Biochemist: A tyrosine on one of the target's helices lies in the site, with lysines and an aspartate nearby. The target is the DNA repair protein RadC, or possibly one domain of it, and the design is a 68-residue minibinder.

Target: MAKKSCFDGEVYKGYKISLKLVREGLEEYEPYTIESPMDVYRFMRDLEDSDRERYFTIFLDVKNNVIGCEEAFVGALGRAVVHPREVFKSALTCSAASIIAVHNHPSGDPRPSPEDKIMTQKLYVCGDLLGIKVMDSIIIGHRSFYSFREGRVRKVEDSEGEEEQTGSGKNQLGLWEEG

Starting binder: MPPLSPRGRRLMRLAEEILREKGVDDPEIMDRLYRYLAANPGISEDRVIFLANNLVGADEDEIEALLQ

Structure prediction before any mutation:
Amino acid sequence: MAKKSCFDGEVYKGYKISLKLVREGLEEYEPYTIESPMDVYRFMRDLEDSDRERYFTIFLDVKNNVIGCEEAFVGALGRAVVHPREVFKSALTCSAASIIAVHNHPSGDPRPSPEDKIMTQKLYVCGDLLGIKVMDSIIIGHRSFYSFREGRVRKVEDSEGEEEQTGSGKNQLGLWEEG
Amino acid sequence: MPPLSPRGRRLMRLAEEILREKGVDDPEIMDRLYRYLAANPGISEDRVIFLANNLVGADEDEIEALLQ
């Protein structure tokens, strides 16, 4: 199919672009509401057991209900490849009011590296510019997590980490599970 | 360097409170953060909280990267 230039006095042809939200596997259920960093840990608890670094973005509506969750690509060197462009492309597509970034450290130590801090700063800057609030970034370790918003590690007691119904809902999305 | 707006001053006080609670009393860190807030008047409160918490114990390379 040949394209023509408008410089020749001909009307060129271009594609009309539209975006659709495709909701795969979505069923009616009680929403999971994020009210604290502990709620994020509970929602993403299975990440604690991952033998490799995995990076997720949780998309929230204006009431802090989870409307989606997306895993970032993992690079060949075993590190998550997180690009703000890809994070916010998805956030814009699903009309998120805010996001939470989450990843794990397979070592079990949730303390952020310098690289984690720099990536998180980039997400905050982009969120400010785009009007999509970054609520927090959470690093999951062994029975522990680090919250960038709180600037500290929290140890998780057995009773706190085991109650999937706390935090205004259940983890019903299963978006990170693979068959 | 322009002076902080009323909002900027509230954000600077918030950051100072966080840094003080974490034991940071370094005038150079405070001055650099002040300059950053003055240069970024639209900065969100969440971003200021993030910066204050992550400037604690940061070395010079980290400070430069965080305050770009």
């Amino acid at each position: 199919m040949a394209k023509k230039s408008c410089f020749d006095g001909e009307v060129y042809k271009g594609y009309k672009i539209s975006l659709k939200l495709v909701r795969e596997g979505l069923e009616e259920y009680e929403p999971y509401t994020i009210e604290s960093p502990m709620d994020v840990y509970r929602f993403m608890r299975d990440l604690e057991d991952s033998d490799r670094e995995r990076y997720f973005t949780i998309f929230l509506d204006v009431k802090n209900n989870v409307i989606g969750c997306e895993e970032a690509f993992v690079g060949a060197l075993g590190r998550a490849v997180v690009h703000p462009r890809e994070v916010f492309k998805s956030a814009l597509t699903c009309s998120a009011a805010s996001i939470i970034a989450v990843h794990n450290h397979p070592s079990g130590d949730p303390r952020p590296s310098p690289e984690d801090k720099i990536m998180t700063q980039k997400l905050y800057v982009c969120g400010d510019l785009l009007g999509i609030k970054v609520m927090d970034s959470i690093i999951i370790g062994h029975r522990s997590f680090y919250s960038f918003r709180e600037g500290r590690v929290r140890k998780v007691e057995d009773s706190e980490g085991e109650e999937e119904q706390t935090g205004s809902g259940k983890n019903q999305l299963g978006l990170w599970e693979e068959g | 360097m322009p002076p902080l707006s009323p909002r900027g001053r509230r954000l600077m006080r918030l950051a100072e409170e966080i840094l003080r609670e974490k034991g940071v009393d370094d005038p150079e860190i405070m001055d650099r953060l002040y300059r950053y807030l003055a240069a970024n008047p639209g900065i969100s409160e969440d971003r200021v909280i993030f910066l204050a918490n992550n400037l604690v114990g940061a070395d010079e390379d980290e400070i430069e990267a965080l305050l770009q």

How do they meet?

Structural biologist: Mainly through binder helix 3, which lies against that tyrosine, Y124, and the target's F148 and R149. Every structure and binding effect here is predicted, not measured.

Biochemist: Take the starting design as the running best. What does A to I at position 65 of the binder do?

Structural biologist: Predicted affinity is about the same. On helix 4, either side chain rests against the target's I118, and the extra bulk finds no new partner. Alanine stays.

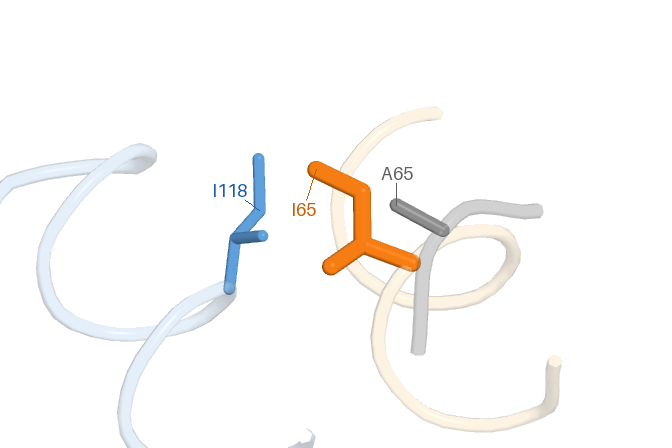
A to I at position 65 beside the target's I118, with the old side chain gray, the new one orange and target residues blue. Each close-up shows one of several predicted models, with close polar atoms joined by dashes; some don't hold up in repeat predictions, and the text doesn't count them.

Biochemist: And E to R at position 62?

Structural biologist: Predicted affinity is lower. The glutamate, also on helix 4, touches the target's P114, while the mutant cannot be placed reliably. Repulsion from the target's nearby K117 is possible, but that is an inference. Glutamate stays.

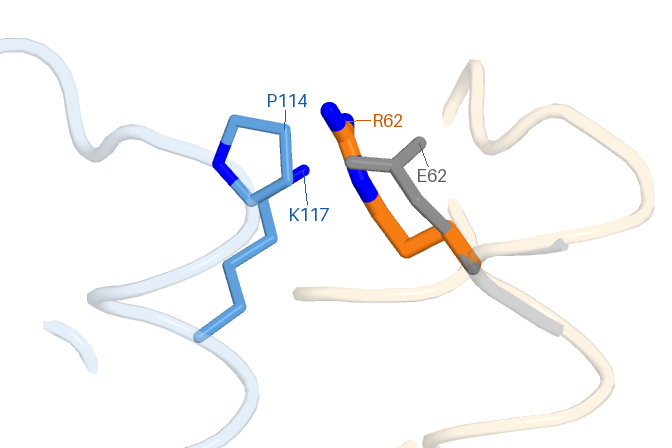
E to R at position 62, overlaid on the earlier design's pose, with the target's P114 and K117.

Biochemist: What about S to Y at position 44?

Structural biologist: The predicted effect is roughly neutral. This loop serine hydrogen-bonds to the target's D128 through both side chain and backbone. Tyrosine instead lies against D128, G131 and K133 and bonds to the G131 backbone. Contacts shift elsewhere too, and the gains seem to offset the losses. The running best is unchanged.

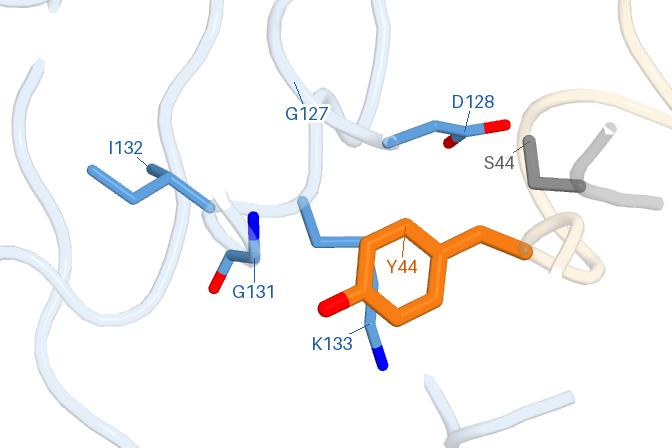
S to Y at position 44, with the target's D128, G131 and K133.

Biochemist: How does E to F at position 62 fare?

Structural biologist: It is expected to be a weaker binder, and is dropped. The glutamate's contact with the target's P114 gives way to an uncertain binding mode. Phenylalanine and arginine both remove a negative charge and add bulk, so either change could be responsible.

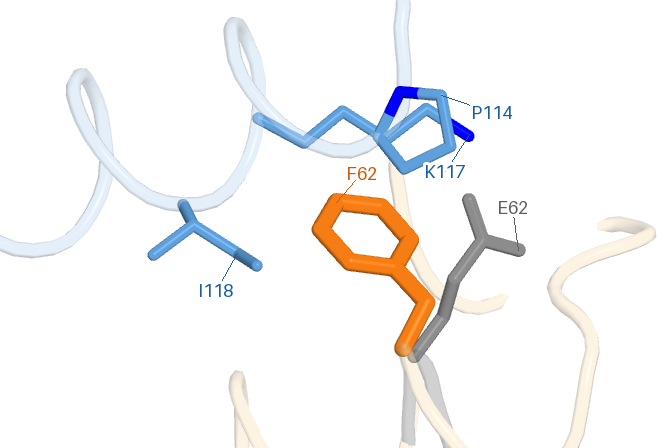
E to F at position 62, overlaid on the earlier design's pose, with the target's P114, K117 and I118.

Biochemist: What happens with R to I at position 47?

Structural biologist: Predicted affinity hardly moves. The helix 3 arginine leans on the target's Y124 and V125 and forms a salt bridge with D128. Isoleucine keeps only the nonpolar contacts, while binder K22, N53 and N54 gain interactions. The bridge therefore looks dispensable, though arginine is retained.

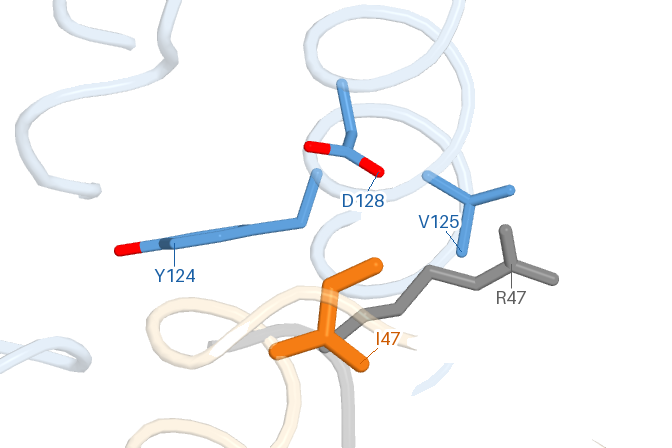
R to I at position 47, with the target's Y124, V125 and D128.

Biochemist: And K to E at position 22?

Structural biologist: That is computed to be unfavorable, so lysine remains. From helix 1 it donates a hydrogen bond to the backbone of the target's G151. The mutant has no dependable pose, perhaps because glutamate cannot donate that bond and brings negative charge near the target's E150.

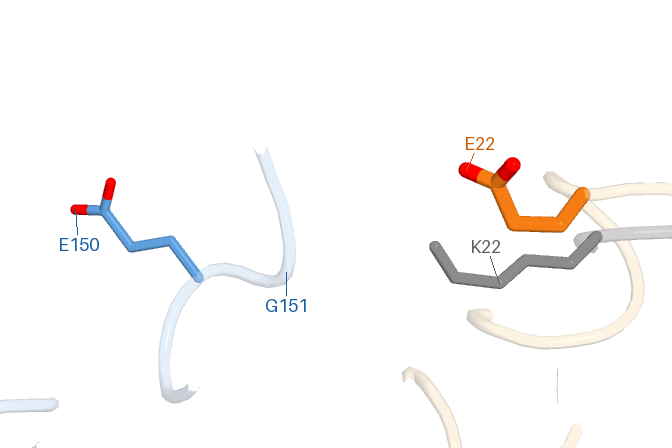
K to E at position 22, with the target's E150 and G151.

Biochemist: What does A to G at position 65 give?

Structural biologist: Essentially no change in predicted affinity. Glycine only grazes the target's I118 and Q121. With isoleucine also neutral, packing against I118 appears to contribute little. Alanine is kept.

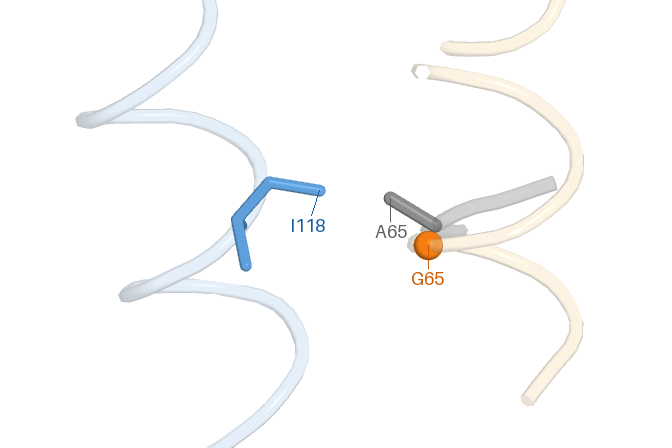
A to G at position 65, with the target's I118.

Biochemist: And L to F at position 66?

Structural biologist: Predicted affinity holds steady. Both helix 4 residues contact the target's K117 and Q121, and both bond to Q121 through their own backbone. The ring seems to fit without adding anything, so leucine stays.

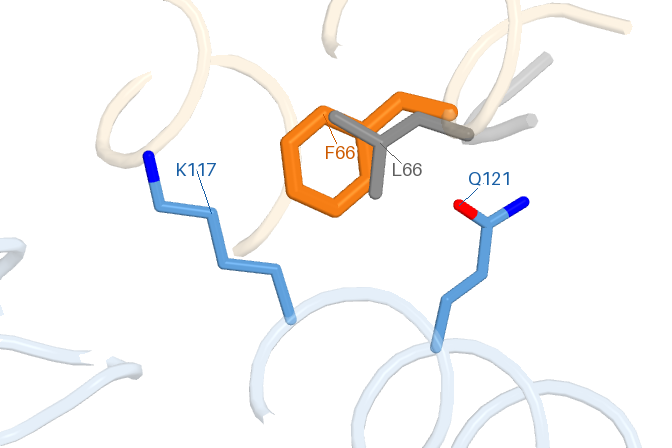
L to F at position 66, with the target's K117 and Q121.

Biochemist: How about S to A at position 44?

Structural biologist: Predicted affinity decreases. Alanine lacks the hydroxyl that bonds to the target's D128, and the mutant's placement is uncertain. Serine and tyrosine can each hydrogen-bond to the target through the side chain, which may be what this loop needs. Serine is retained.

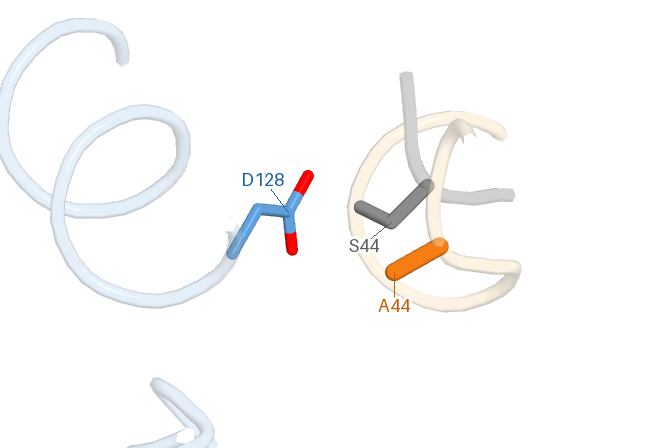
S to A at position 44, with the target's D128.

Biochemist: What comes of I to D at position 49?

Structural biologist: The predicted effect is negative. The helix 3 isoleucine sits against the target's R149, and aspartate yields no trustworthy pose. An acid might seem a natural partner, but arginine also has a hydrocarbon stem, which a nonpolar neighbor probably suits better here. The starting design remains the running best.

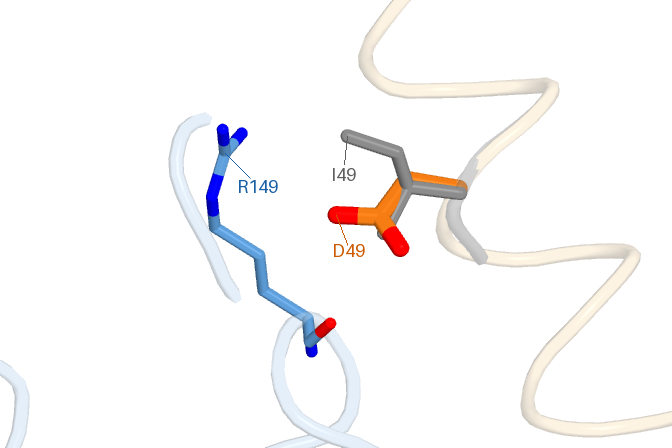
I to D at position 49, overlaid on the earlier design's pose, with the target's R149.

Biochemist: And N to M at position 54?

Structural biologist: Predicted affinity is far higher. The helix 3 asparagine touches the target's K117 and F148; methionine keeps both and reaches Y146. A flexible, nonpolar chain plausibly fits between aromatic rings and a lysine stem better than a short amide does. Binder K22 and N53 also gain hydrogen bonds to the backbone of target E150 and F148, respectively. This mutant becomes the running best.

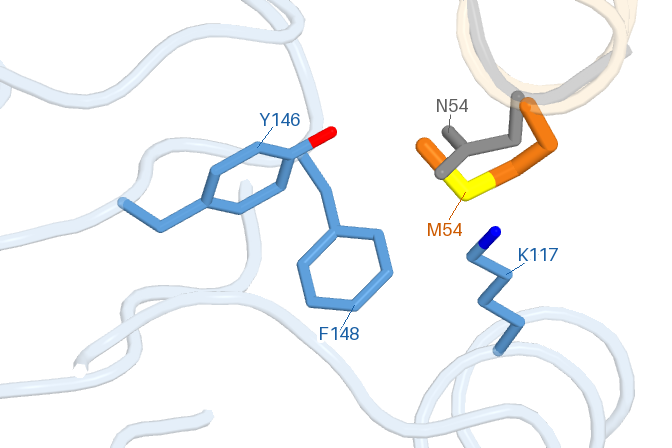
N to M at position 54, with the target's K117, Y146 and F148.

Biochemist: With M54 in place, what does D to I at position 46 do?

Structural biologist: The mutant is expected to be a weaker binder. The helix 3 aspartate touches the target's Y124 and forms salt bridges with K133 and R149. Isoleucine contacts the same residues without any polar bond, which likely leaves those charged groups poorly partnered. It is not carried forward.

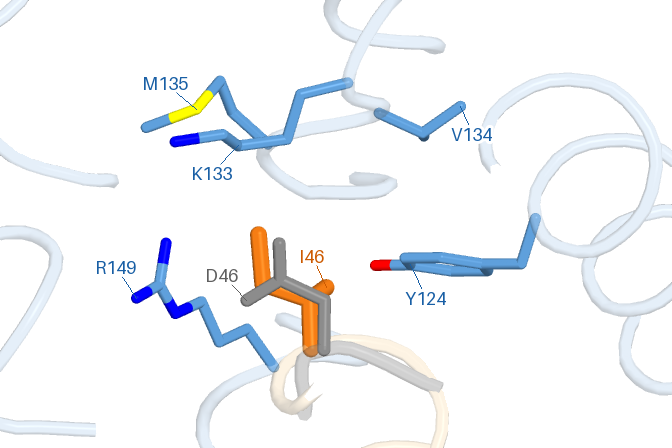
D to I at position 46, with the target's Y124, K133 and R149.

Biochemist: What about Y to F at position 36?

Structural biologist: Predicted affinity increases. The helix 2 tyrosine merely brushes the target's Q121, and phenylalanine makes no consistent target contact. A backbone hydrogen bond to Q121 shifts from binder L66 to A65, and binder D46 loses its bridge to target K133. These contacts don't explain the gain. F36 joins M54 in the running best.

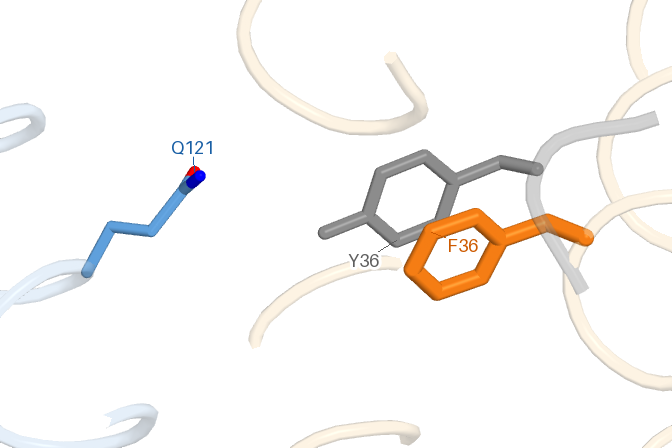
Y to F at position 36, with the target's Q121.

Biochemist: And D to N at position 46?

Structural biologist: That mutation is computed to be favorable. In the running best, aspartate contacts the target's Y124 and K133 and pairs with R149. Asparagine still touches Y124, holds R149 by a hydrogen bond, and adds another to the V134 backbone. Its amide can donate as well as accept, unlike a carboxylate. Taken with isoleucine, this suggests that hydrogen bonding matters more here than charge. N46 enters the running best.

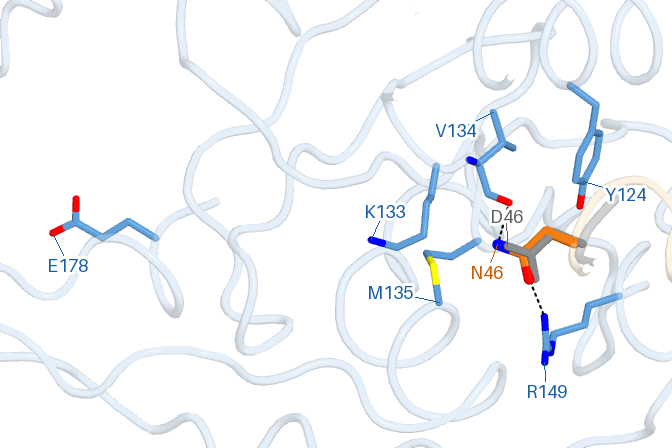
D to N at position 46, with the target's Y124, K133, V134 and R149.

Biochemist: How does A to S at position 58 turn out?

Structural biologist: Predicted affinity is lower. This loop alanine has no lasting target contact, whereas serine hydrogen-bonds to the target's K117. Binder R47 loses its salt bridge to target D128, but that looked dispensable earlier, so the cause is unclear. Alanine stays.

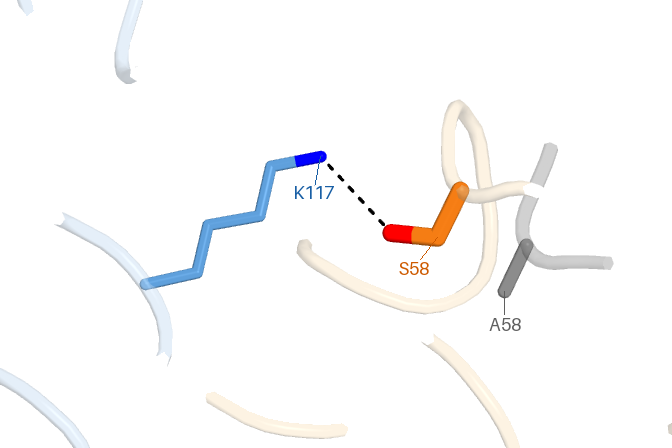
A to S at position 58, with the target's K117.

Biochemist: And F to M at position 50?

Structural biologist: The predicted effect is strongly negative. From helix 3, the ring nestles among the target's T120, Q121, Y124 and F148. Methionine keeps Q121 and Y124 but loses T120 and F148. Binder M54 picks up T120, and the R47 bridge to target D128 disappears. A broad, rigid ring probably fills this hollow as a slender chain cannot. Phenylalanine is kept.

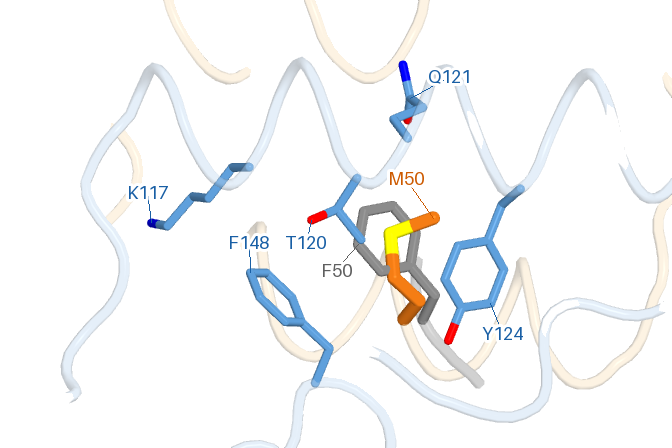
F to M at position 50, with the target's T120, Q121, Y124 and F148.

Biochemist: Which design is best overall?

Structural biologist: The one with F36, N46 and M54. Its predicted affinity is far higher than the starting design's, and its interface is modelled with confidence.

Final binder: MPPLSPRGRRLMRLAEEILREKGVDDPEIMDRLYRFLAANPGISENRVIFLANMLVGADEDEIEALLQ

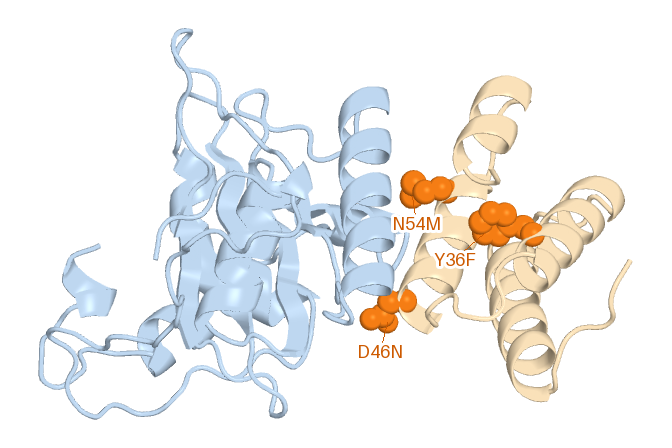
The whole final complex, with the target pale blue, the binder pale orange and side chains that differ from the start as orange spheres.

Biochemist: So what does this target want from a binder?

Structural biologist: The predictions favor a nonpolar center on helix 3: an aromatic ring at binder position 50, among target T120, Q121, Y124 and F148, and methionine at 54, against K117 and F148. Isoleucine at 49 covers target R149, while binder N53 bonds to the F148 and R149 backbone.

Around that center, they favor asparagine at 46 for target V134 and R149, a hydrogen-bonding side chain at 44 near D128, and lysine at 22 for the E150 and G151 backbone. Glutamate suits 62, forming a salt bridge with target K117 in the final model. Phenylalanine is preferred at 36 for unclear reasons, and positions 47, 65 and 66 tolerate the replacements tried.

Above all, the predictions argue against trading the ring at 50 for methionine. They also disfavor acids at 22 and 49, alanine at 44, isoleucine at 46, arginine or phenylalanine at 62, and serine at 58, where a new hydrogen bond comes with lower predicted affinity.